Q: The target is a histidine kinase from the TACK group: MSKQLTVGDIMTSPVVTVLFSDPVIAAVNKMITHDIGAVIVMMGGQPAGIITERDILKKIIMEGRDPKKTMCQDIMTKPLVTVESDTPVARALALMKEKDIRRLPVVKMGRLVGIVTEKDIIRKII

The starting antibody Fv, numbered sequentially along each chain, is: VH: QVQLVQSGAEVKKPGSSVKVSCKASGGNFNTYNFSWVRQAPGQGLEYLGYISLLLGTARYNQKFKGRVTITADKSTSTAYMELSSLRSEDTAVYYCARTDFGENEANDKLYWGQGTMVTVSS VL: DVVMTQSPLSLPVTLGQPASISCRSSQSLVDKHGTNELYWFQQRPGQSPRRLIYKASNRFSGVPDRFSGSGSGTDFTLKISRVEAEDVGVYYCMQEVGSFLTFGQGTKLEIK

Here is the predicted structure of the unmutated complex.
């Protein structure tokens, strides 16, 4: 009997992160240097939230806020939806659809270990 | 300095439930991840599950299917483990443990409660 | 699920001599990144367990360098190069690959 493919099997590691108290400009720098559309915001070693490029546009640019003076915790999306690393990819896709999200941080016993995207799962199915 | 104080010993009858508390004192409000482990007399360790206080999510060992419930109260920094439908084989010392994640795994810190003896007898 | 089998279950050792504890899993503990999800714990008499080794071969901070872990796949070893009086206790391996954590039966190390 073949094993089910899990999010742990396909996730991207290590995860690009910022601290909750970091200025938003640090998140922007990470997005640019790593060529990614989102970063995970960490609080005390645990994933607390997510910041996307769309969040930057909506919450910083459109609101006229200074990204050097605004903390990541002030604009991050919370509560953060996560999955355990042994979660089957089919269940992860279902959760993404239910929550209308395209990215899931992956945890193992509460520790952030990766991130999986809808695109990553679709590529593995094909 | 982190200290974990568990509720006192309990004697229970078969078929009843027990709820053990684990209060963290001192330390940081920002992160709590509590695990529960038990050790029957003269036996090895057995993992029950964990809760992430920040995320409010819990995960259980499937061997206990439906009998273990792990909850937490962030405002009091207290984790709880409830074991239902008790059997004599559930007689054990129940430990809570808190993991503070470091920058990498080498720097993780693990703190243990003092243990709570639960005796199941008729 | 993943069964962890330790040997020996009782290990009397002369002070200053090496000790070796074996742990075998019922299935491979290697993840797709080549990492062995195997951990070692020490429980001294009357104390709570503490972590020694993570991912088969890495010491946690504060663990003396006389402790070392090795192995891959299904067979793992914890070695103590020179046993000291404070090393008395029970040693457990633990896996973190399956749907829940499981421990070995424990190896009781004693000074003879």
């Amino acid at each position: 009997m073949s094993k089910q493919l899990t999010v742990g099997d396909i996730m991207t590691s290590p995860v690009v992160t910022v601290l909750f108290s970091d200025p938003v400009i640090a998140a922007v720098n990470k997005m640019i240097t790593h060529d990614i559309g989102a970063v995970i915001v960490m609080m005390g070693g645990q994933p607390a939230g997510i910041i996307t490029e769309r969040d930057i546009l909506k919450k910083i640019i459109m609101e006229g806020r200074d990204p050097k003076k605004t903390m990541c915790q002030d604009i991050m999306t919370k509560p953060l939806v996560t999955v355990e690393s042994d979660t089957p990819v089919a269940r992860a896709l279902a959760l993404m659809k239910e929550k209308d999200i395209r990215r899931l941080p992956v945890v193992k016993m509460g520790r952030l270990v990766g991130i999986v995207t809808e695109k990553d799962i679709i590529r593995k199915i094909i | 300095q982190v200290q974990l104080v568990q509720s006192g010993a309990e004697v229970k009858k078969p078929g009843s439930s027990v709820k053990v508390s684990c209060k963290a004192s001192g330390g940081n409000f920002n992160t709590y991840n509590f695990s529960w482990v038990r050790q029957a007399p003269g036996q090895g360790l057995e993992y029950l599950g964990y809760i992430s206080l920040l995320l409010g999510t819990a995960r259980y060992n499937q061997k206990f299917k439906g009998r273990v419930t792990i909850t937490a109260d962030k405002s009091t920094s207290t984790a709880y483990m409830e074991l239902s439908s008790l059997r004599s084989e559930d007689t054990a010392v129940y430990y809570c443990a808190r993991t503070d994640f470091g920058e990498n795994e080498a720097n993780d810190k693990l703190y243990w409660g003092q243990g709570t003896m639960v005796t199941v007898s008729s | 699920d993943v069964v962890m089998t330790q040997s020996p279950l009782s290990l009397p050792v002369t002070l200053g001599q090496p000790a070796s504890i074996s742990c075998r899993s019922s299935q491979s503990l290697v993840d797709k990144h080549g990492t062995n999800e195997l951990y070692w714990f020490q429980q001294r008499p009357g104390q709570s367990p503490r972590r020694l080794i993570y991912k088969a071969s890495n010491r946690f901070s504060g663990v003396p360098d006389r402790f070392s872990g090795s192995g891959s796949g299904t067979d793992f070893t914890l070695k103590i190069s020179r046993v000291e009086a404070e090393d008395v206790g029970v040693y457990y391996c633990m896996q973190e690959v399956g749907s829940f954590l499981t421990f070995g039966q424990g190896t009781k190390l004693e000074i003879k």

A: All structures and outcomes here are computed predictions for the binding interface, not measurements.

Q: Heavy D108, in CDR-H3, forms a salt bridge with target R111. Is predicted binding enhanced by heavy D108->L?

A: No, it is diminished, and the starting design stays. The mutant cannot be placed reliably on the target. Leucine has no charge to pair with arginine, so the lost salt bridge is the likely cause.

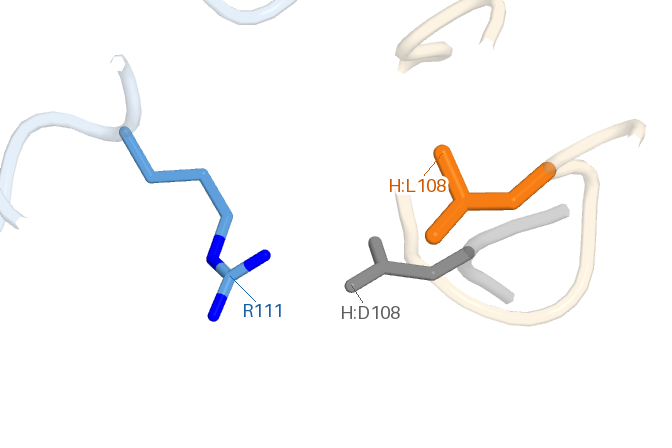
Heavy D108->L beside target R111, with the old side chain gray, the new one orange and the target blue. Dashes in these pictures mark polar contacts in a single prediction; the discussion ignores those that don't recur across predictions.

Q: Heavy N33, in CDR-H1, hydrogen-bonds to the backbone of target M109, and heavy S52, in CDR-H2, to target Q46. Does heavy N33->S/S52->D damage the interface?

A: No, binding likely holds, but without a gain neither edit is kept. Heavy S33 only grazes target M109, while heavy D52 preserves the bond to target Q46. A new salt bridge from light E96 to target K108 may offset the lost backbone bond.

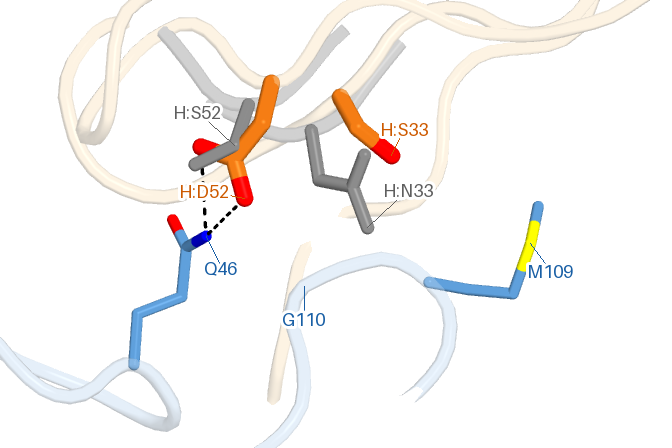
Heavy N33->S/S52->D with target Q46, M109 and G110.

Q: Heavy F101, in CDR-H3, lies against target G45, Q46, G110 and R111. Does heavy F101->D improve affinity?

A: No, predicted affinity drops, and the edit is discarded. No dependable binding arrangement emerges. A broad ring can cover the backbone that glycines leave exposed, which a short, charged aspartate probably cannot do, even with an arginine nearby.

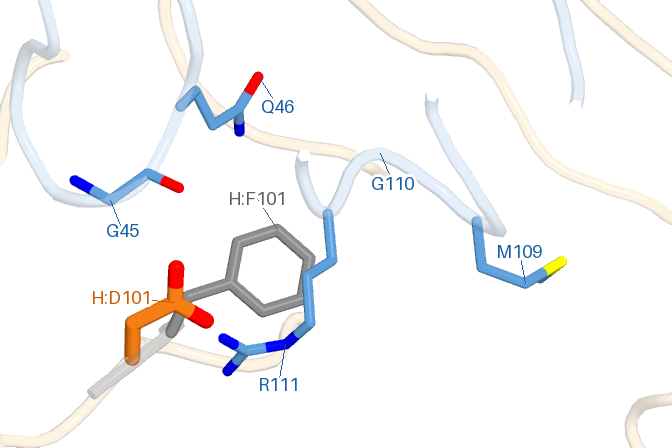
Heavy F101->D laid onto the earlier design's pose, with target G45, Q46 and M109 to R111.

Q: Heavy T31, in CDR-H1, grazes target G44 and Q46, and light H33, in CDR-L1, grazes target G8 and M11. Suppose heavy T31->I/light H33->F were present. Would this be a poorer binder?

A: No, it is predicted to be a better one, and becomes the best design so far. The backbone of heavy I31 hydrogen-bonds to target Q46, which loses its bond to heavy S52. Light F33 settles against target M11 and S13. Firming up two marginal contacts plausibly helps, though neither edit can be credited alone.

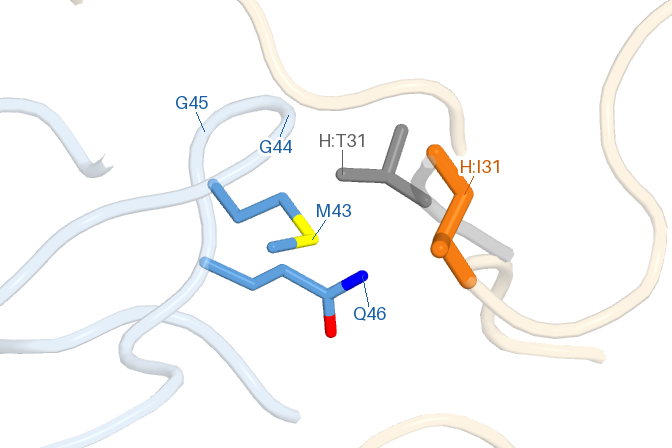
Heavy T31->I with target M43, G44, G45 and Q46.

Q: Heavy G102 and N104, in CDR-H3, both just reach target R111. Is binding enhanced by heavy G102->S/N104->D?

A: No, predicted binding is essentially unaltered, and the pair is left out. Heavy S102 makes a backbone hydrogen bond to target R111, and heavy I31 gains contact with target M43. Heavy D104 finds no lasting partner, so its charge seems to go unused.

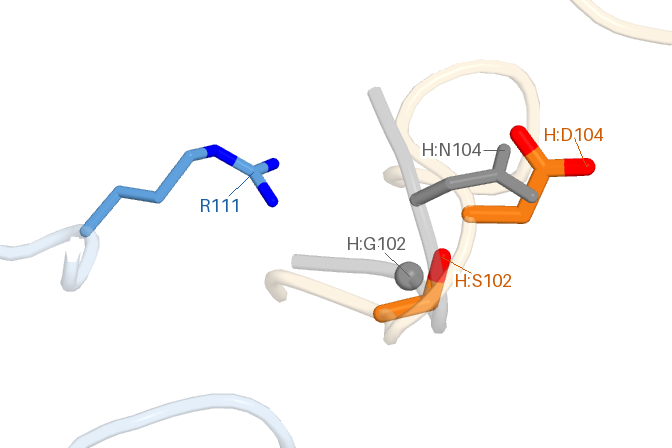
Heavy G102->S/N104->D with target R111.

Q: Heavy N33 bonds to the backbone of target M109, and light F33 rests on target M11 and S13. Does heavy N33->D/light F33->G damage the interface?

A: Yes, binding likely suffers badly, and both edits are dropped. The mutant has no trustworthy placement on the target. Aspartate cannot donate a side-chain hydrogen bond as asparagine can, and is costly to bury, while glycine removes the ring and may loosen its loop. Either or both could be responsible.

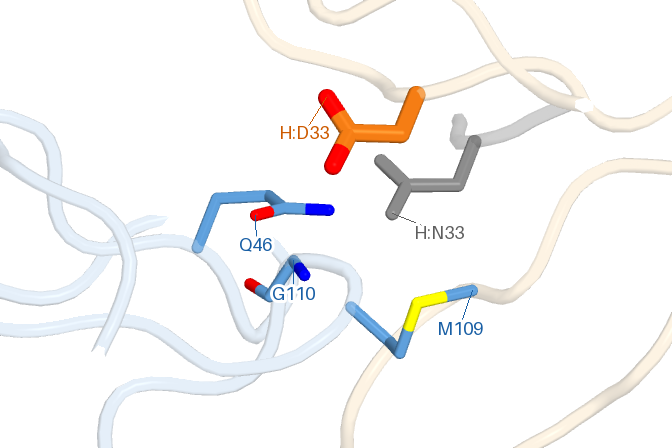
Heavy N33->D with target Q46, M109 and G110.

Q: Does heavy N33->V, replacing that same partner of the target M109 backbone, improve affinity?

A: Yes, predicted affinity improves, making this the best design so far. Heavy V33 only brushes target Q46, M109 and G110, but heavy I31 now lies against target M43, and heavy S52 regains its bond to target Q46. The asparagine's hydrogen bond appears dispensable, and a compact nonpolar residue may let its neighbors fit better.

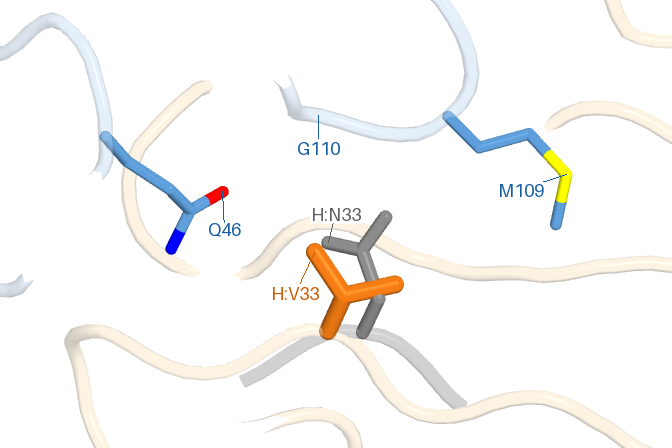
Heavy N33->V with target Q46, M109 and G110.

Q: Heavy F101 covers target G45, Q46, G110 and R111, and light L101, in CDR-L3, meets target M109. Suppose heavy F101->Y/light L101->P were present. Would the binder be poorer?

A: No, it is expected to be better, and both edits carry forward. Heavy Y101 keeps the ring's contacts and adds a hydrogen bond to the backbone of target M109, which light P101 still meets. Target K108 loses its salt bridge with light E37 and its packing with light E96. The tyrosine hydroxyl is a plausible source of the gain, but the proline may contribute too.

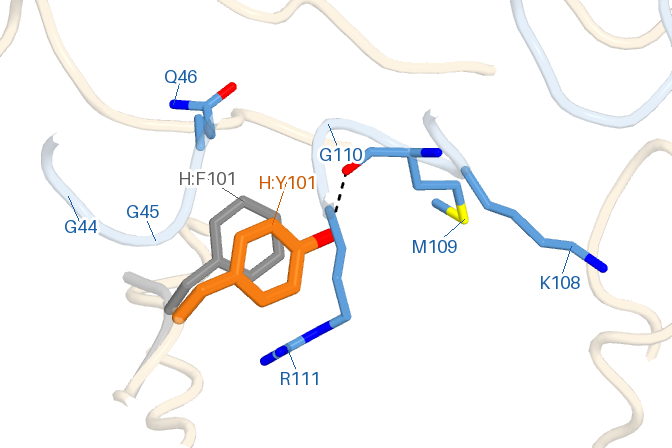
Heavy F101->Y with target G44 to Q46 and K108 to R111.

Q: Heavy L53, in CDR-H2, has no consistent contact with the target. Is binding enhanced by heavy L53->P?

A: Yes, modelled binding is enhanced, and this becomes the best design so far. The proline has no consistent contact either, though heavy I31 now presses against target G44. The contacts explain little here; proline may steady the loop by restricting its backbone.

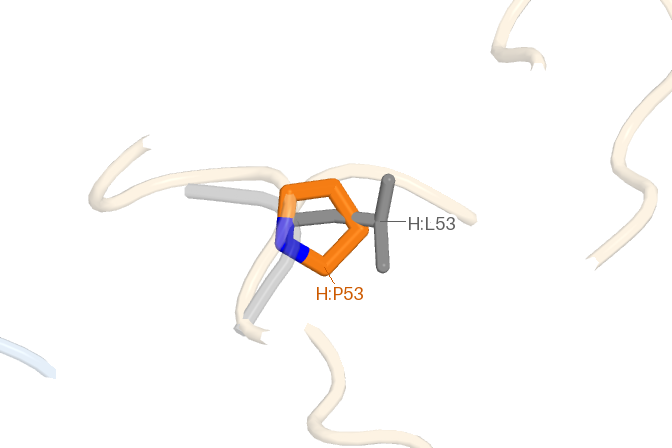
Heavy L53->P, with no target residue close enough to be drawn.

Q: Heavy S52 hydrogen-bonds to target Q46, and heavy G102 skims target R111. Does heavy S52->T/G102->S damage the interface?

A: No, it likely benefits binding, and both edits are kept. Heavy T52 only skims target Q46 and G110, while the backbone of heavy S102 bonds to target R111. Heavy V33, L55 and E105 gain packing against target G110, T82 and R111, respectively. Heavy I31 loses its packing with target G44 and its bond to target Q46, and heavy L54 also eases off that glutamine.

The gain may come from this wider resettling. Heavy G102->S brings no gain in its earlier pairing, so its hydrogen bond alone is a doubtful explanation.

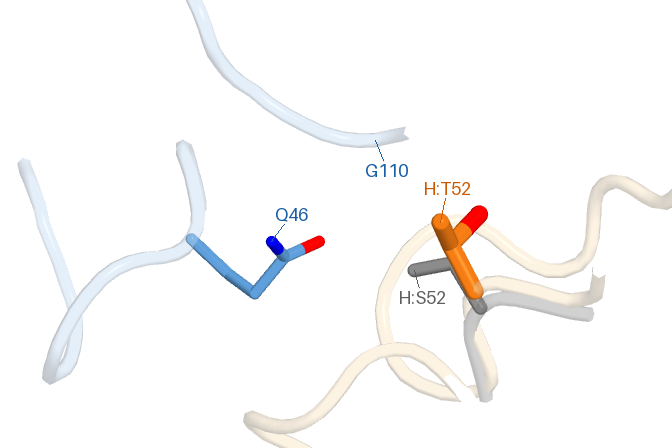
Heavy S52->T with target Q46 and G110.

Q: Heavy E105, in CDR-H3, lies along target R111 and forms a salt bridge with it. Does heavy E105->P improve affinity?

A: No, predicted affinity is steady, and the edit is not adopted. Proline gives up the salt bridge and scarcely reaches target R111. That may cost little because heavy D108 already offers the arginine a negative charge.

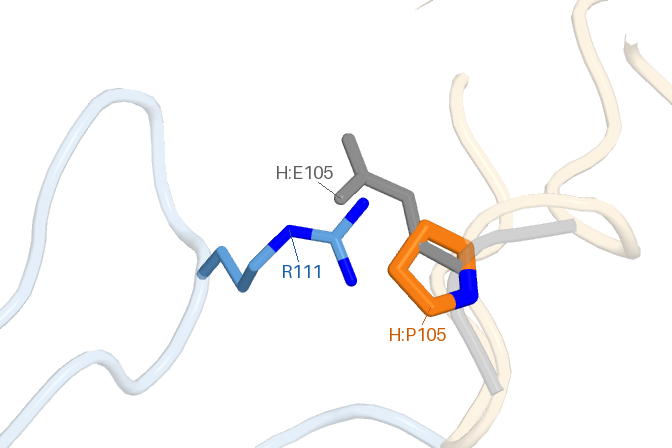
Heavy E105->P with target R111.

Q: Heavy T52 lightly touches target Q46 and G110, and heavy E105 pairs with target R111. Suppose heavy T52->I/E105->P were present. Would this be a poorer binder?

A: Yes, it is predicted to be a far poorer one, and is set aside. Heavy I52 presses against target Q46 and G110, while heavy P105 again scarcely reaches target R111. Since the proline alone is tolerated, the isoleucine is the likely cause, at least in this pairing. Serine, aspartate and threonine are all smaller and polar, so it may crowd the site or deny the glutamine a polar neighbor. More contact need not mean a better fit.

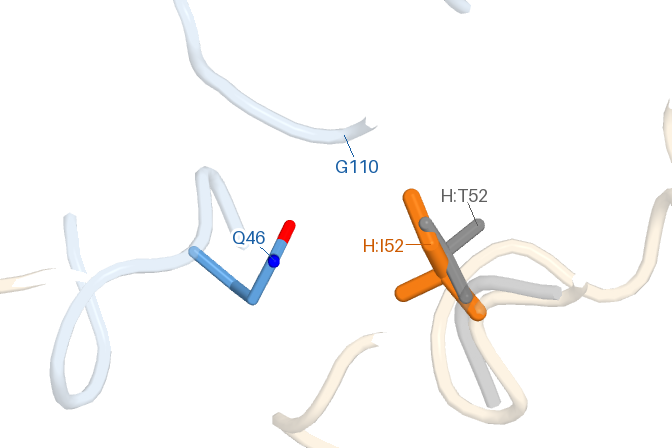
Heavy T52->I with target Q46 and G110.

Q: Heavy E105 has its salt bridge with target R111, and light V97, in CDR-L3, grazes target K108. Is binding enhanced by heavy E105->P/light V97->L?

A: No, computed binding is essentially unaltered, and the best design so far stands. The salt bridge goes, the backbone of light L97 bonds to target K108, and light E96 gains contact with target M109. These additions seem to count for little, as the proline alone fares similarly.

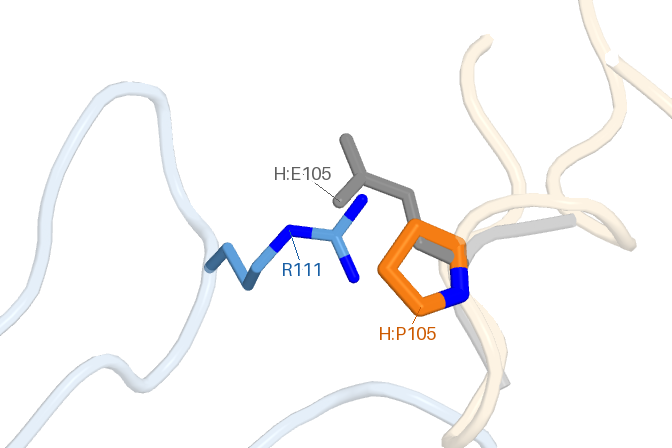
Heavy E105->P beside target R111.

Q: Light F33 rests against target M11 and S13. Does light F33->I damage the interface?

A: No, binding likely holds, though the phenylalanine stays. Isoleucine makes no lasting target contact, so the ring's packing appears dispensable in this design. That cautions against attributing either earlier outcome involving this position to the ring alone.

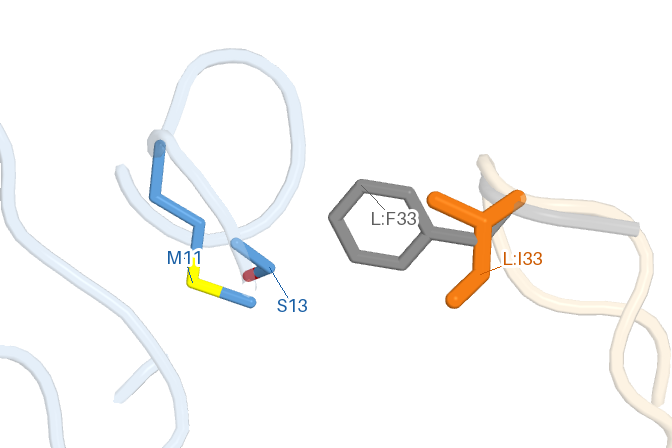
Light F33->I with target M11 and S13.

Q: Heavy T52 skims target Q46 and G110, and light V97 skims target K108. Does heavy T52->S/light V97->L improve affinity?

A: No, predicted affinity is steady, and neither edit is kept. Heavy S52 restores the bond to target Q46, while light L97 only brushes target K108. Heavy Y50 gains contact with target G110, and light E96 with target M109. Serine and threonine seem similarly acceptable here, although the second edit could mask a difference.

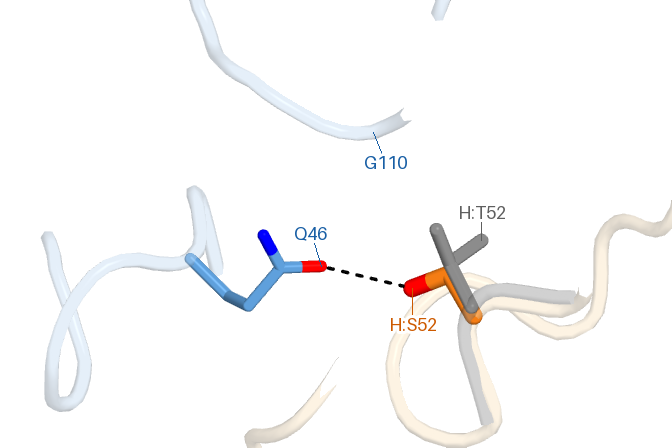
Heavy T52->S with target Q46 and G110.

Q: Which design is best overall?

A: It carries heavy T31->I/N33->V/S52->T/L53->P/F101->Y/G102->S and light H33->F/L101->P. It is predicted to bind far better than the start, with a confidently modelled interface.

Its sequence is: VH: QVQLVQSGAEVKKPGSSVKVSCKASGGNFNIYVFSWVRQAPGQGLEYLGYITPLLGTARYNQKFKGRVTITADKSTSTAYMELSSLRSEDTAVYYCARTDYSENEANDKLYWGQGTMVTVSS VL: DVVMTQSPLSLPVTLGQPASISCRSSQSLVDKFGTNELYWFQQRPGQSPRRLIYKASNRFSGVPDRFSGSGSGTDFTLKISRVEAEDVGVYYCMQEVGSFPTFGQGTKLEIK

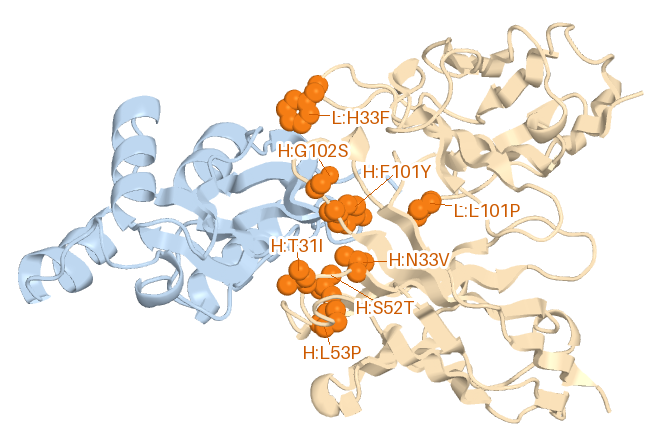
The final complex, with the target pale blue, the binder pale orange and side chains that differ from the start as orange spheres.

Q: What does this target want from a binder?

A: The predictions favor a close fit around target M109, G110 and R111. That means an aromatic ring at heavy 101, with tyrosine also able to bond to the target backbone, and an acid at heavy 108 facing target R111. They also favor compact, nonpolar valine at heavy 33, a small polar residue at heavy 52 and proline at heavy 53.

Around this center, heavy Y47 and light P101 meet target M109, heavy Y50 bonds to target E84, and heavy R59 pairs with target E84 and D86, though no mutant isolates these contacts. Heavy 105 tolerates proline, and light 33 isoleucine.

The predictions argue against swapping the heavy 108 acid for leucine or the heavy 101 ring for aspartate, against isoleucine's bulk at heavy 52, and against combining aspartate at heavy 33 with glycine at light 33.